The surface this nanobody covered, on a STAS/SEC14 domain-containing protein from Hymenobacter, combined a helical stretch with a neighbouring strand and offered both hydrophobic and charged side chains. The structures and binding effects described here are plausible, but they were computed and never measured.

Target sequence: MASSSRLDIQYRPDLDVLTVRWLDALHPSLFQDDYHTILAQARTHNTTRWLIDVRRRPHPTPEMAAWAANVWLPQVVAALVPRRARLAYLISPSREEALRASPSLQNSVKAASNPNRGYDVAIFNNEGEANTWLLAE

Starting nanobody: EVQLLESGGGLVQPGGSLRLSCAASGRTLSNDDMAWFRQAPGKERELVSEIKADGGTNYADSVKGRFTISRDNSKNTLYLQMNSLKPEDTAVYYCNAWDMGRGGIRAYWGQGTLVTVSS

Folding the sequences together gives this model.
């Protein structure tokens, strides 16, 4: 168990799911440490099913988002080869509304969903549906 | 359970034609953006063509004028008509559906169908 007042990480052995929830992160300077902690837990449990609850996560800066996409996610892929990670993002209703209204944001999600990246991504506003998708197959 | 099933691939000579189909089950495709991607040996998967839910289409420059994407919502099926095929079109072709429906945003992928263009 690797939890703090800012970040709750739980492994569900009954589901083989790593659940990551930002609770209220007021310290953006710790952003990379959060992601390294998540990766360490994924390596410990060797799990490919990830529920990533960003409903309360502060919006990352563009630099933080680029680092996660270009540095951190490749590390996730490398740690789990030859298996593929499934990443279910749980977003707030306001974030979903913004996504549905913006072709630019939609194009970014489509690009991140390219199967050549070595992982699968889906975005949900309902945790039950996210878990259903993670457990499918 | 949503499934996308590609068919229509095969071996064809340069200059020939093939029509790919992608039949969906478990969901109605009419509100999805749909696309064909391809992946040649040793290369990254690339977008070939897309058709938006509103009917708009887009094509990679390498296939414009030769390939036509279409959908038949009554059959829940996506098509790719491929004419004037060239050896560089040889690839596994994948169907993609982009679901922006209520309750989540997600992609669906088929298993692929092999197209080989060779003398």
């Amino acid at each position: 168990m690797a939890s703090s007042s800012r970040l709750d990480i739980q492994y569900r052995p009954d589901l083989d799911v790593l659940t990551v929830r930002w609770l209220d992160a007021l310290h953006p300077s710790l952003f990379q440490d959060d992601y390294h902690t998540i990766l360490a837990q994924a390596r410990t449990h060797n799990t490919t099913r990830w529920l990533i609850d960003v409903r309360r996560r502060p919006h990352p800066t563009p630099e933080m988002a680029a680092w996660a996409a270009n540095v951190w996610l490749p590390q996730v892929v490398a740690a789990l080869v030859p298996r593929r990670a499934r990443l279910a993002y749980l977003i707030s209703p306001s974030r979903e509304e913004a996504l549905r209204a913006s072709p630019s944001l939609q194009n970014s999600v489509k690009a991140a969903s390219n199967p050549n990246r070595g992982y699968d991504v889906a975005i949900f506003n309902n945790e039950g549906e996210a878990n259903t998708w993670l457990l499918a197959e | 359970e949503v499934q996308l099933l590609e068919s229509g691939g095969g071996l064809v000579q340069p200059g020939g034609s093939l029509r790919l189909s992608c039949a969906a089950s478990g969901r109605t495709l009419s509100n999805d953006d749909m696309a064909w991607f391809r992946q040649a040996p040793g290369k990254e998967r690339e977008l070939v063509s897309e058709i938006k839910a509103d009917g708009g289409t887009n094509y990679a420059d390498s296939v414009k004028g030769r390939f036509t994407i279409s959908r038949d919502n009554s059959k829940n099926t996506l098509y790719l008509q491929m004419n004037s095929l060239k050896p560089e079109d040889t690839a596994v072709y994948y169907c993609n559906a982009w679901d922006m429906g209520r309750g989540g945003i997600r992609a669906y992928w088929g298993q692929g169908t092999l197209v080989t263009v060779s003398s």

Numbering is sequential along each chain, with no antibody scheme applied. At the start, CDR3 supplied most of the interface. Binder W98 lay against target V109 and K110, and binder M100 against target R100 and Q106. Binder I105 touched target L99 and formed a backbone hydrogen bond with target I123, while binder R106 rested on target A122 and F124. Each step altered the binder and was compared with the baseline, the best design up to that point.

The short version for G104V: likely no change in binding. The CDR3 glycine had only grazed target I123, F124 and E129. Valine settled against F124, and binder I105 gained packing on target I123, but the extra hydrophobic contact brought no clear benefit. The baseline kept its glycine.

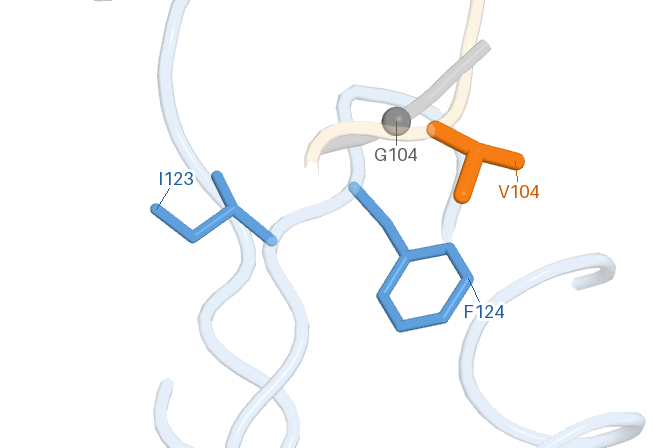
G104V beside target I123 and F124, with the old side chain in gray, the new one in orange and target residues in blue. Only one of the repeated predictions is pictured each time, with dashes for its possible hydrogen bonds; the text follows the consensus of the predictions, so the two can differ.

Incorporating W98Q was predicted to reduce affinity. Tryptophan had covered target V109 and K110, whereas the glutamine variant could not be placed reliably on the target. Valine and the hydrocarbon stem of lysine make a greasy surface, which probably suited a polar amide poorly. The replacement was dropped.

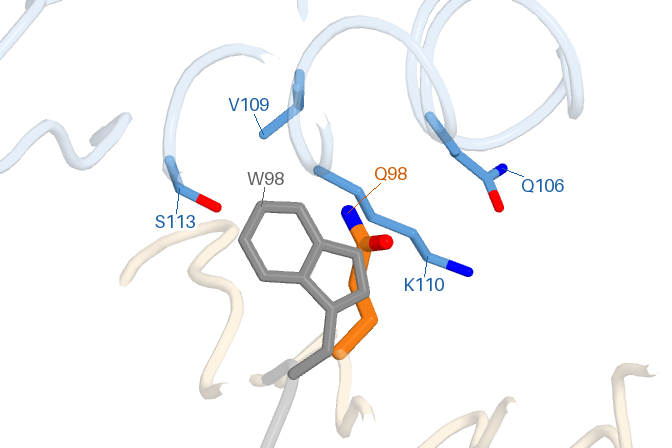
W98Q with target Q106, V109, K110 and S113.

In the R102K+G104L+R106N variant, the modelled bond with the target was weaker than in the baseline. Of these CDR3 residues, only R106 had made substantial contact, with target A122 and F124; R102 had merely brushed target R100. No dependable binding arrangement emerged, and the loss could not be assigned to any one replacement. None was kept.

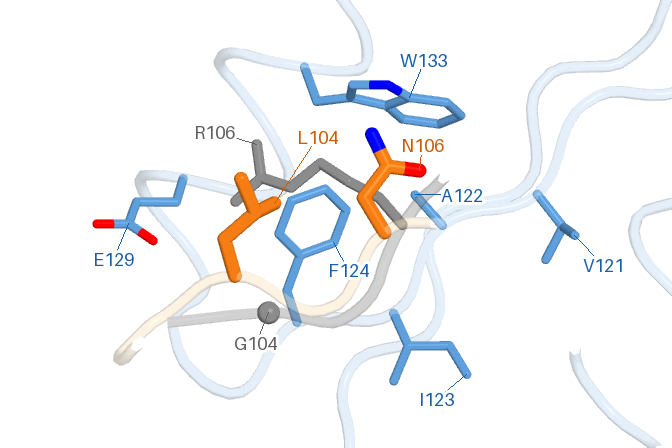
R106N and G104L near target A122, I123, F124 and W133.

In the D99N variant, the predicted interaction with the target was strengthened. Neither side chain held a steady contact from this CDR3 position, so the contacts did not explain the gain. Removing a negative charge may have influenced the loop indirectly. D99N entered the baseline.

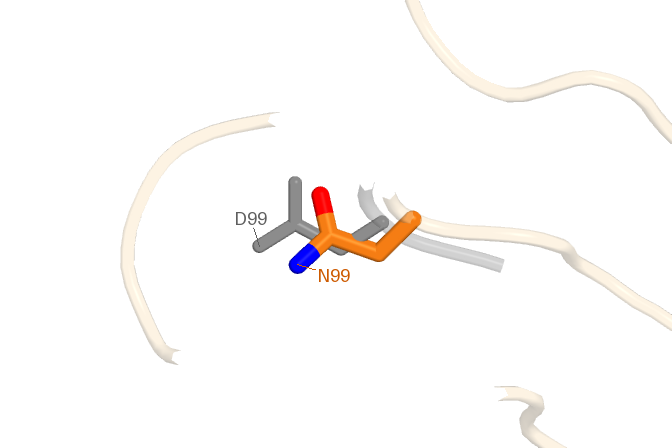
D99N, with no target residue close enough to be drawn.

The short version for I105G: likely much worse binding. Isoleucine had nestled among target E96, L99 and I123 while its backbone bonded to that of I123. With glycine, the binder's position became uncertain. Losing the side chain presumably removed a hydrophobic anchor and loosened the backbone at the strand, and the baseline retained isoleucine.

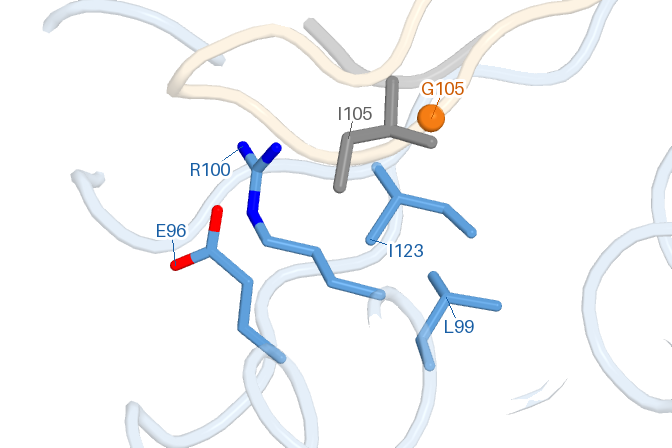
I105G laid onto the earlier design's pose, with target E96, L99, R100 and I123.

Incorporating G104K was expected to lower affinity. Lysine lay on target F124, which glycine had hardly reached. Binder E50 also gained a salt bridge with target K110, and binder G103 a backbone hydrogen bond with target N125. These additions did not account for the decline, a reminder that more contacts need not make a better design. The lysine was not carried forward.

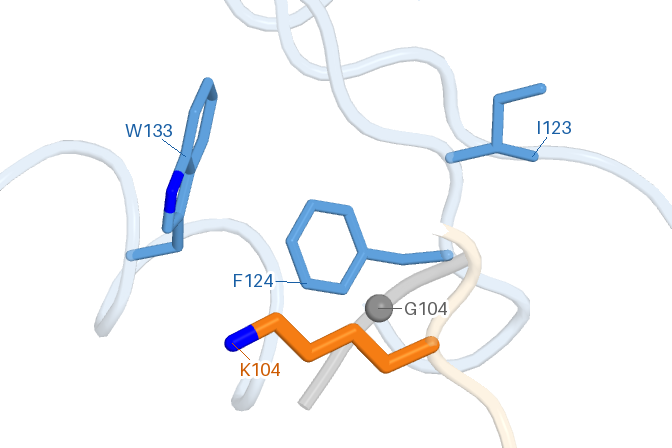
G104K beside target I123, F124 and W133.

In the R106K variant, the computed bond with the target was far weaker than in the baseline. Arginine had by then been resting on target A122 and W133, and lysine left the complex without a trustworthy arrangement. Both are positive, so charge alone was evidently insufficient. Arginine's reach and flat guanidinium group may have fitted this surface better, and it stayed.

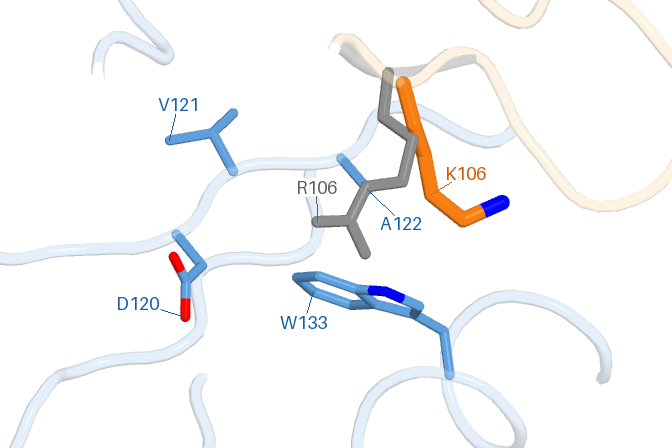
R106K with target D120, V121, A122 and W133.

In the G103R+G104R+A107D variant, the predicted interaction was greatly weakened. The two glycines had skimmed the target strand around F124, and binder A107 had touched target K110. The variant found no reliable placement. Crowding by two arginines or a poorly fitting aspartate could have been responsible, but the step did not separate them, and all were discarded.

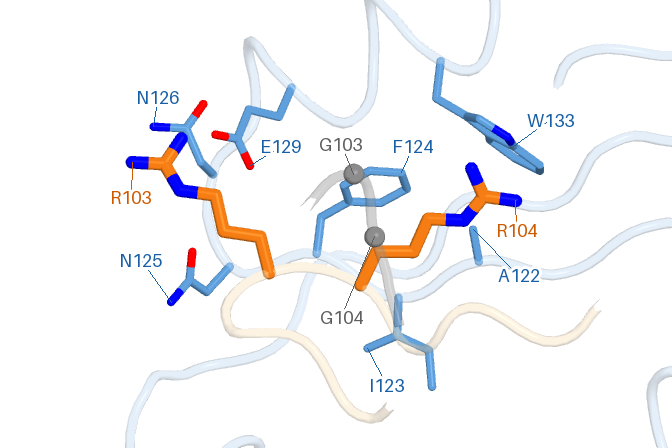
G103R and G104R laid onto the earlier design's pose, near target I123, F124, N125 and E129.

The short version for M100W: likely better binding. Methionine had lain against target R100 and Q106, with a backbone hydrogen bond to R100. Tryptophan gave up that bond but extended the packing to target L99, plausibly because its broad ring spanned more of the helical surface. Binder F37 and N96 also came against target K110, and binder R102 against target E129. M100W joined the baseline.

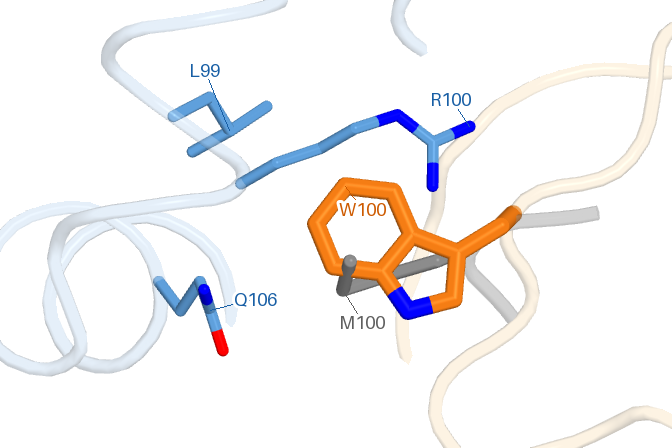
M100W with target L99, R100 and Q106.

Incorporating G104L was predicted to cut affinity sharply. Glycine had sat in light contact with target A122, I123 and F124, and with leucine no convincing complex was obtained. Since valine had been tolerated in an earlier baseline, the loop may have had room for a short side chain but struggled with longer ones such as leucine or lysine. Glycine remained.

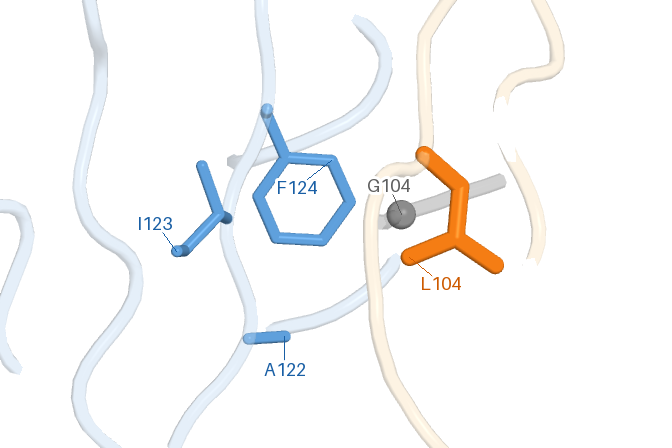
G104L beside target A122, I123 and F124.

In the G104M+I105L+R106K variant, the modelled bond was much weaker than in the baseline. This step altered three consecutive residues along the target strand, including those holding target I123 and A122, and the binder's placement became doubtful. R106K had already been damaging alone, so the result said little about methionine or leucine individually. The set was rejected.

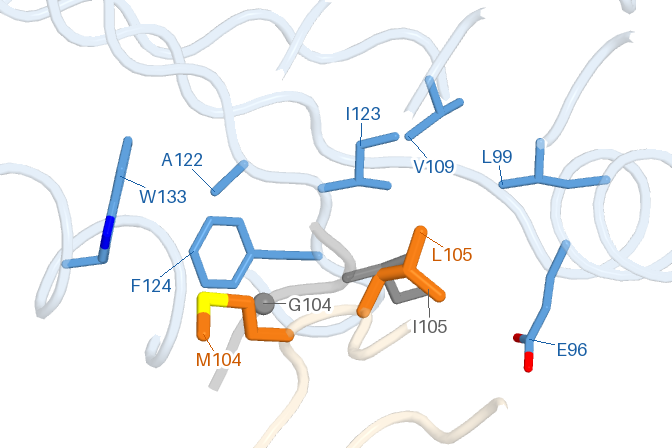
I105L and G104M with target E96, L99, A122, I123 and F124.

In the W98L variant, the computed interaction was strengthened. Tryptophan had been touching target L99, Q106, V109 and K110. Leucine kept only Q106 and K110, and binder R102 lost its packing on target E129, so contact area did not explain the gain. Read alongside W98Q, this suggested that the position needed hydrophobic character more than bulk. W98L was carried forward.

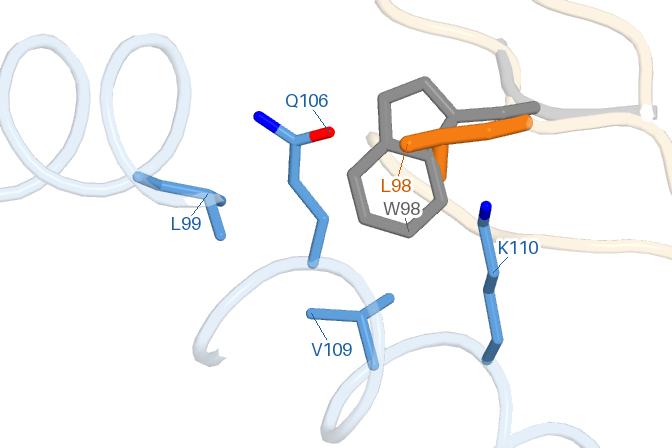
W98L with target L99, Q106, V109 and K110.

The short version for W100L: likely far worse binding. Leucine kept target Q106 and made a backbone hydrogen bond to target R100, but lost the ring's packing on target L99 and R100. The binder shifted, and its I105 exchanged packing on target I123 for target R100. In this background the smaller side chain apparently could not keep the loop seated, so tryptophan stayed.

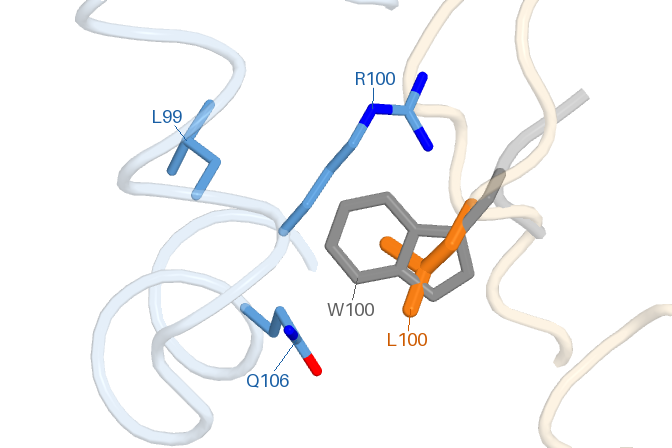
W100L with target L99, R100 and Q106.

Incorporating N96D+W100L+R102S was predicted to boost affinity. Binder D96 kept asparagine's packing on target K110 and added a salt bridge to it. Binder L100 again touched target Q106 and bonded through the backbone to target R100. Serine, with no steady contact, gave up a salt bridge that binder R102 had been making with target E129. Because W100L alone had been harmful, one or both companions seemed to compensate. The new charge pair was an attractive explanation, but it was not tested separately. All three entered the baseline.

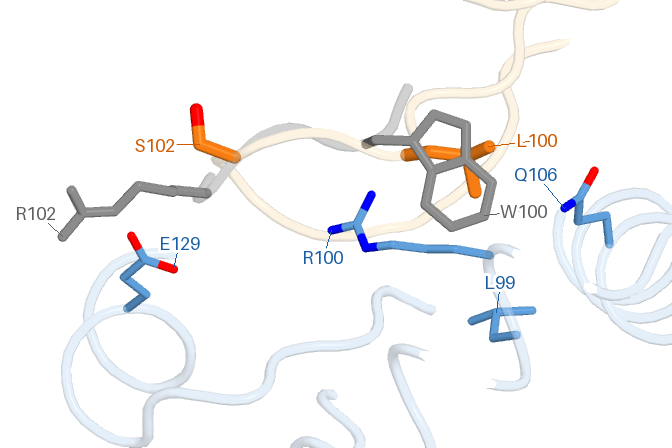
W100L and R102S with target L99, R100, Q106 and E129.

In the I105N variant, the expected bond with the target was far weaker than in the baseline. Isoleucine had still been wedged among target E96, L99 and I123, and asparagine yielded no credible placement. Its backbone could in principle make the same hydrogen bond to I123, so this result, like I105G, pointed to a need for the hydrophobic side chain. It was not kept.

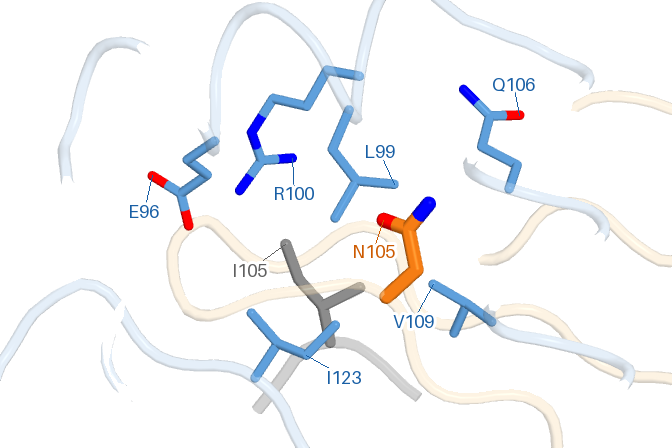
I105N laid onto the earlier design's pose, with target E96, L99, V109 and I123.

In the G101A variant, the predicted interaction was severely weakened. Alanine formed a backbone hydrogen bond to target R100, which glycine had been touching only lightly. However, binder L100 lost its packing on target Q106, and binder A107 its backbone hydrogen bond to target S113. Even a methyl group may have restricted a turn that relied on glycine, and the baseline was left unchanged.

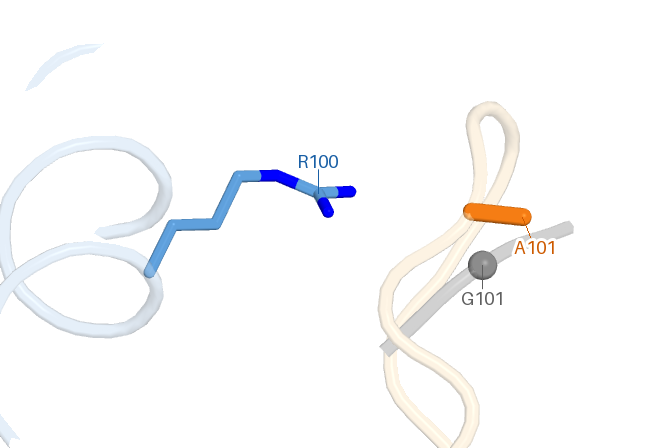
G101A beside target R100.

The best design overall carried N96D+W98L+D99N+M100L+R102S relative to the start. Its predicted binding was far better, and its interface was modelled with confidence.

Final nanobody: EVQLLESGGGLVQPGGSLRLSCAASGRTLSNDDMAWFRQAPGKERELVSEIKADGGTNYADSVKGRFTISRDNSKNTLYLQMNSLKPEDTAVYYCDALNLGSGGIRAYWGQGTLVTVSS

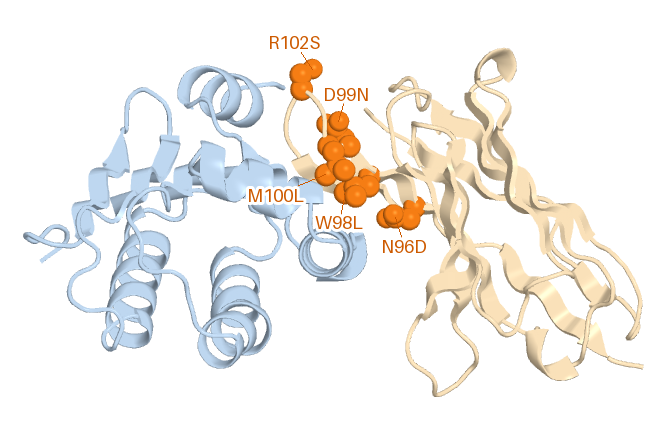
The whole final complex, with the target in pale blue, the binder in pale orange and side chains that differ from the start as orange spheres.

The predictions favored a binder that held both the strand and the helical face. At the strand, this meant isoleucine at binder 105, packed among target E96, L99 and I123 and paired with the I123 backbone, and arginine at 106 over target A122. On the helical face, target K110 was the hub, surrounded by binder F37, D96, L98, A107 and W109, with W109 also covering target S113, N114 and P115. Leucine was preferred at binder 98 and neutral asparagine at 99. Position 100 did well with tryptophan, or with leucine when accompanied by D96 and S102. The choices to avoid, by these predictions, were glutamine at binder 98, alanine in place of glycine at 101, longer side chains at 104, glycine or a polar amide at 105, and lysine at 106.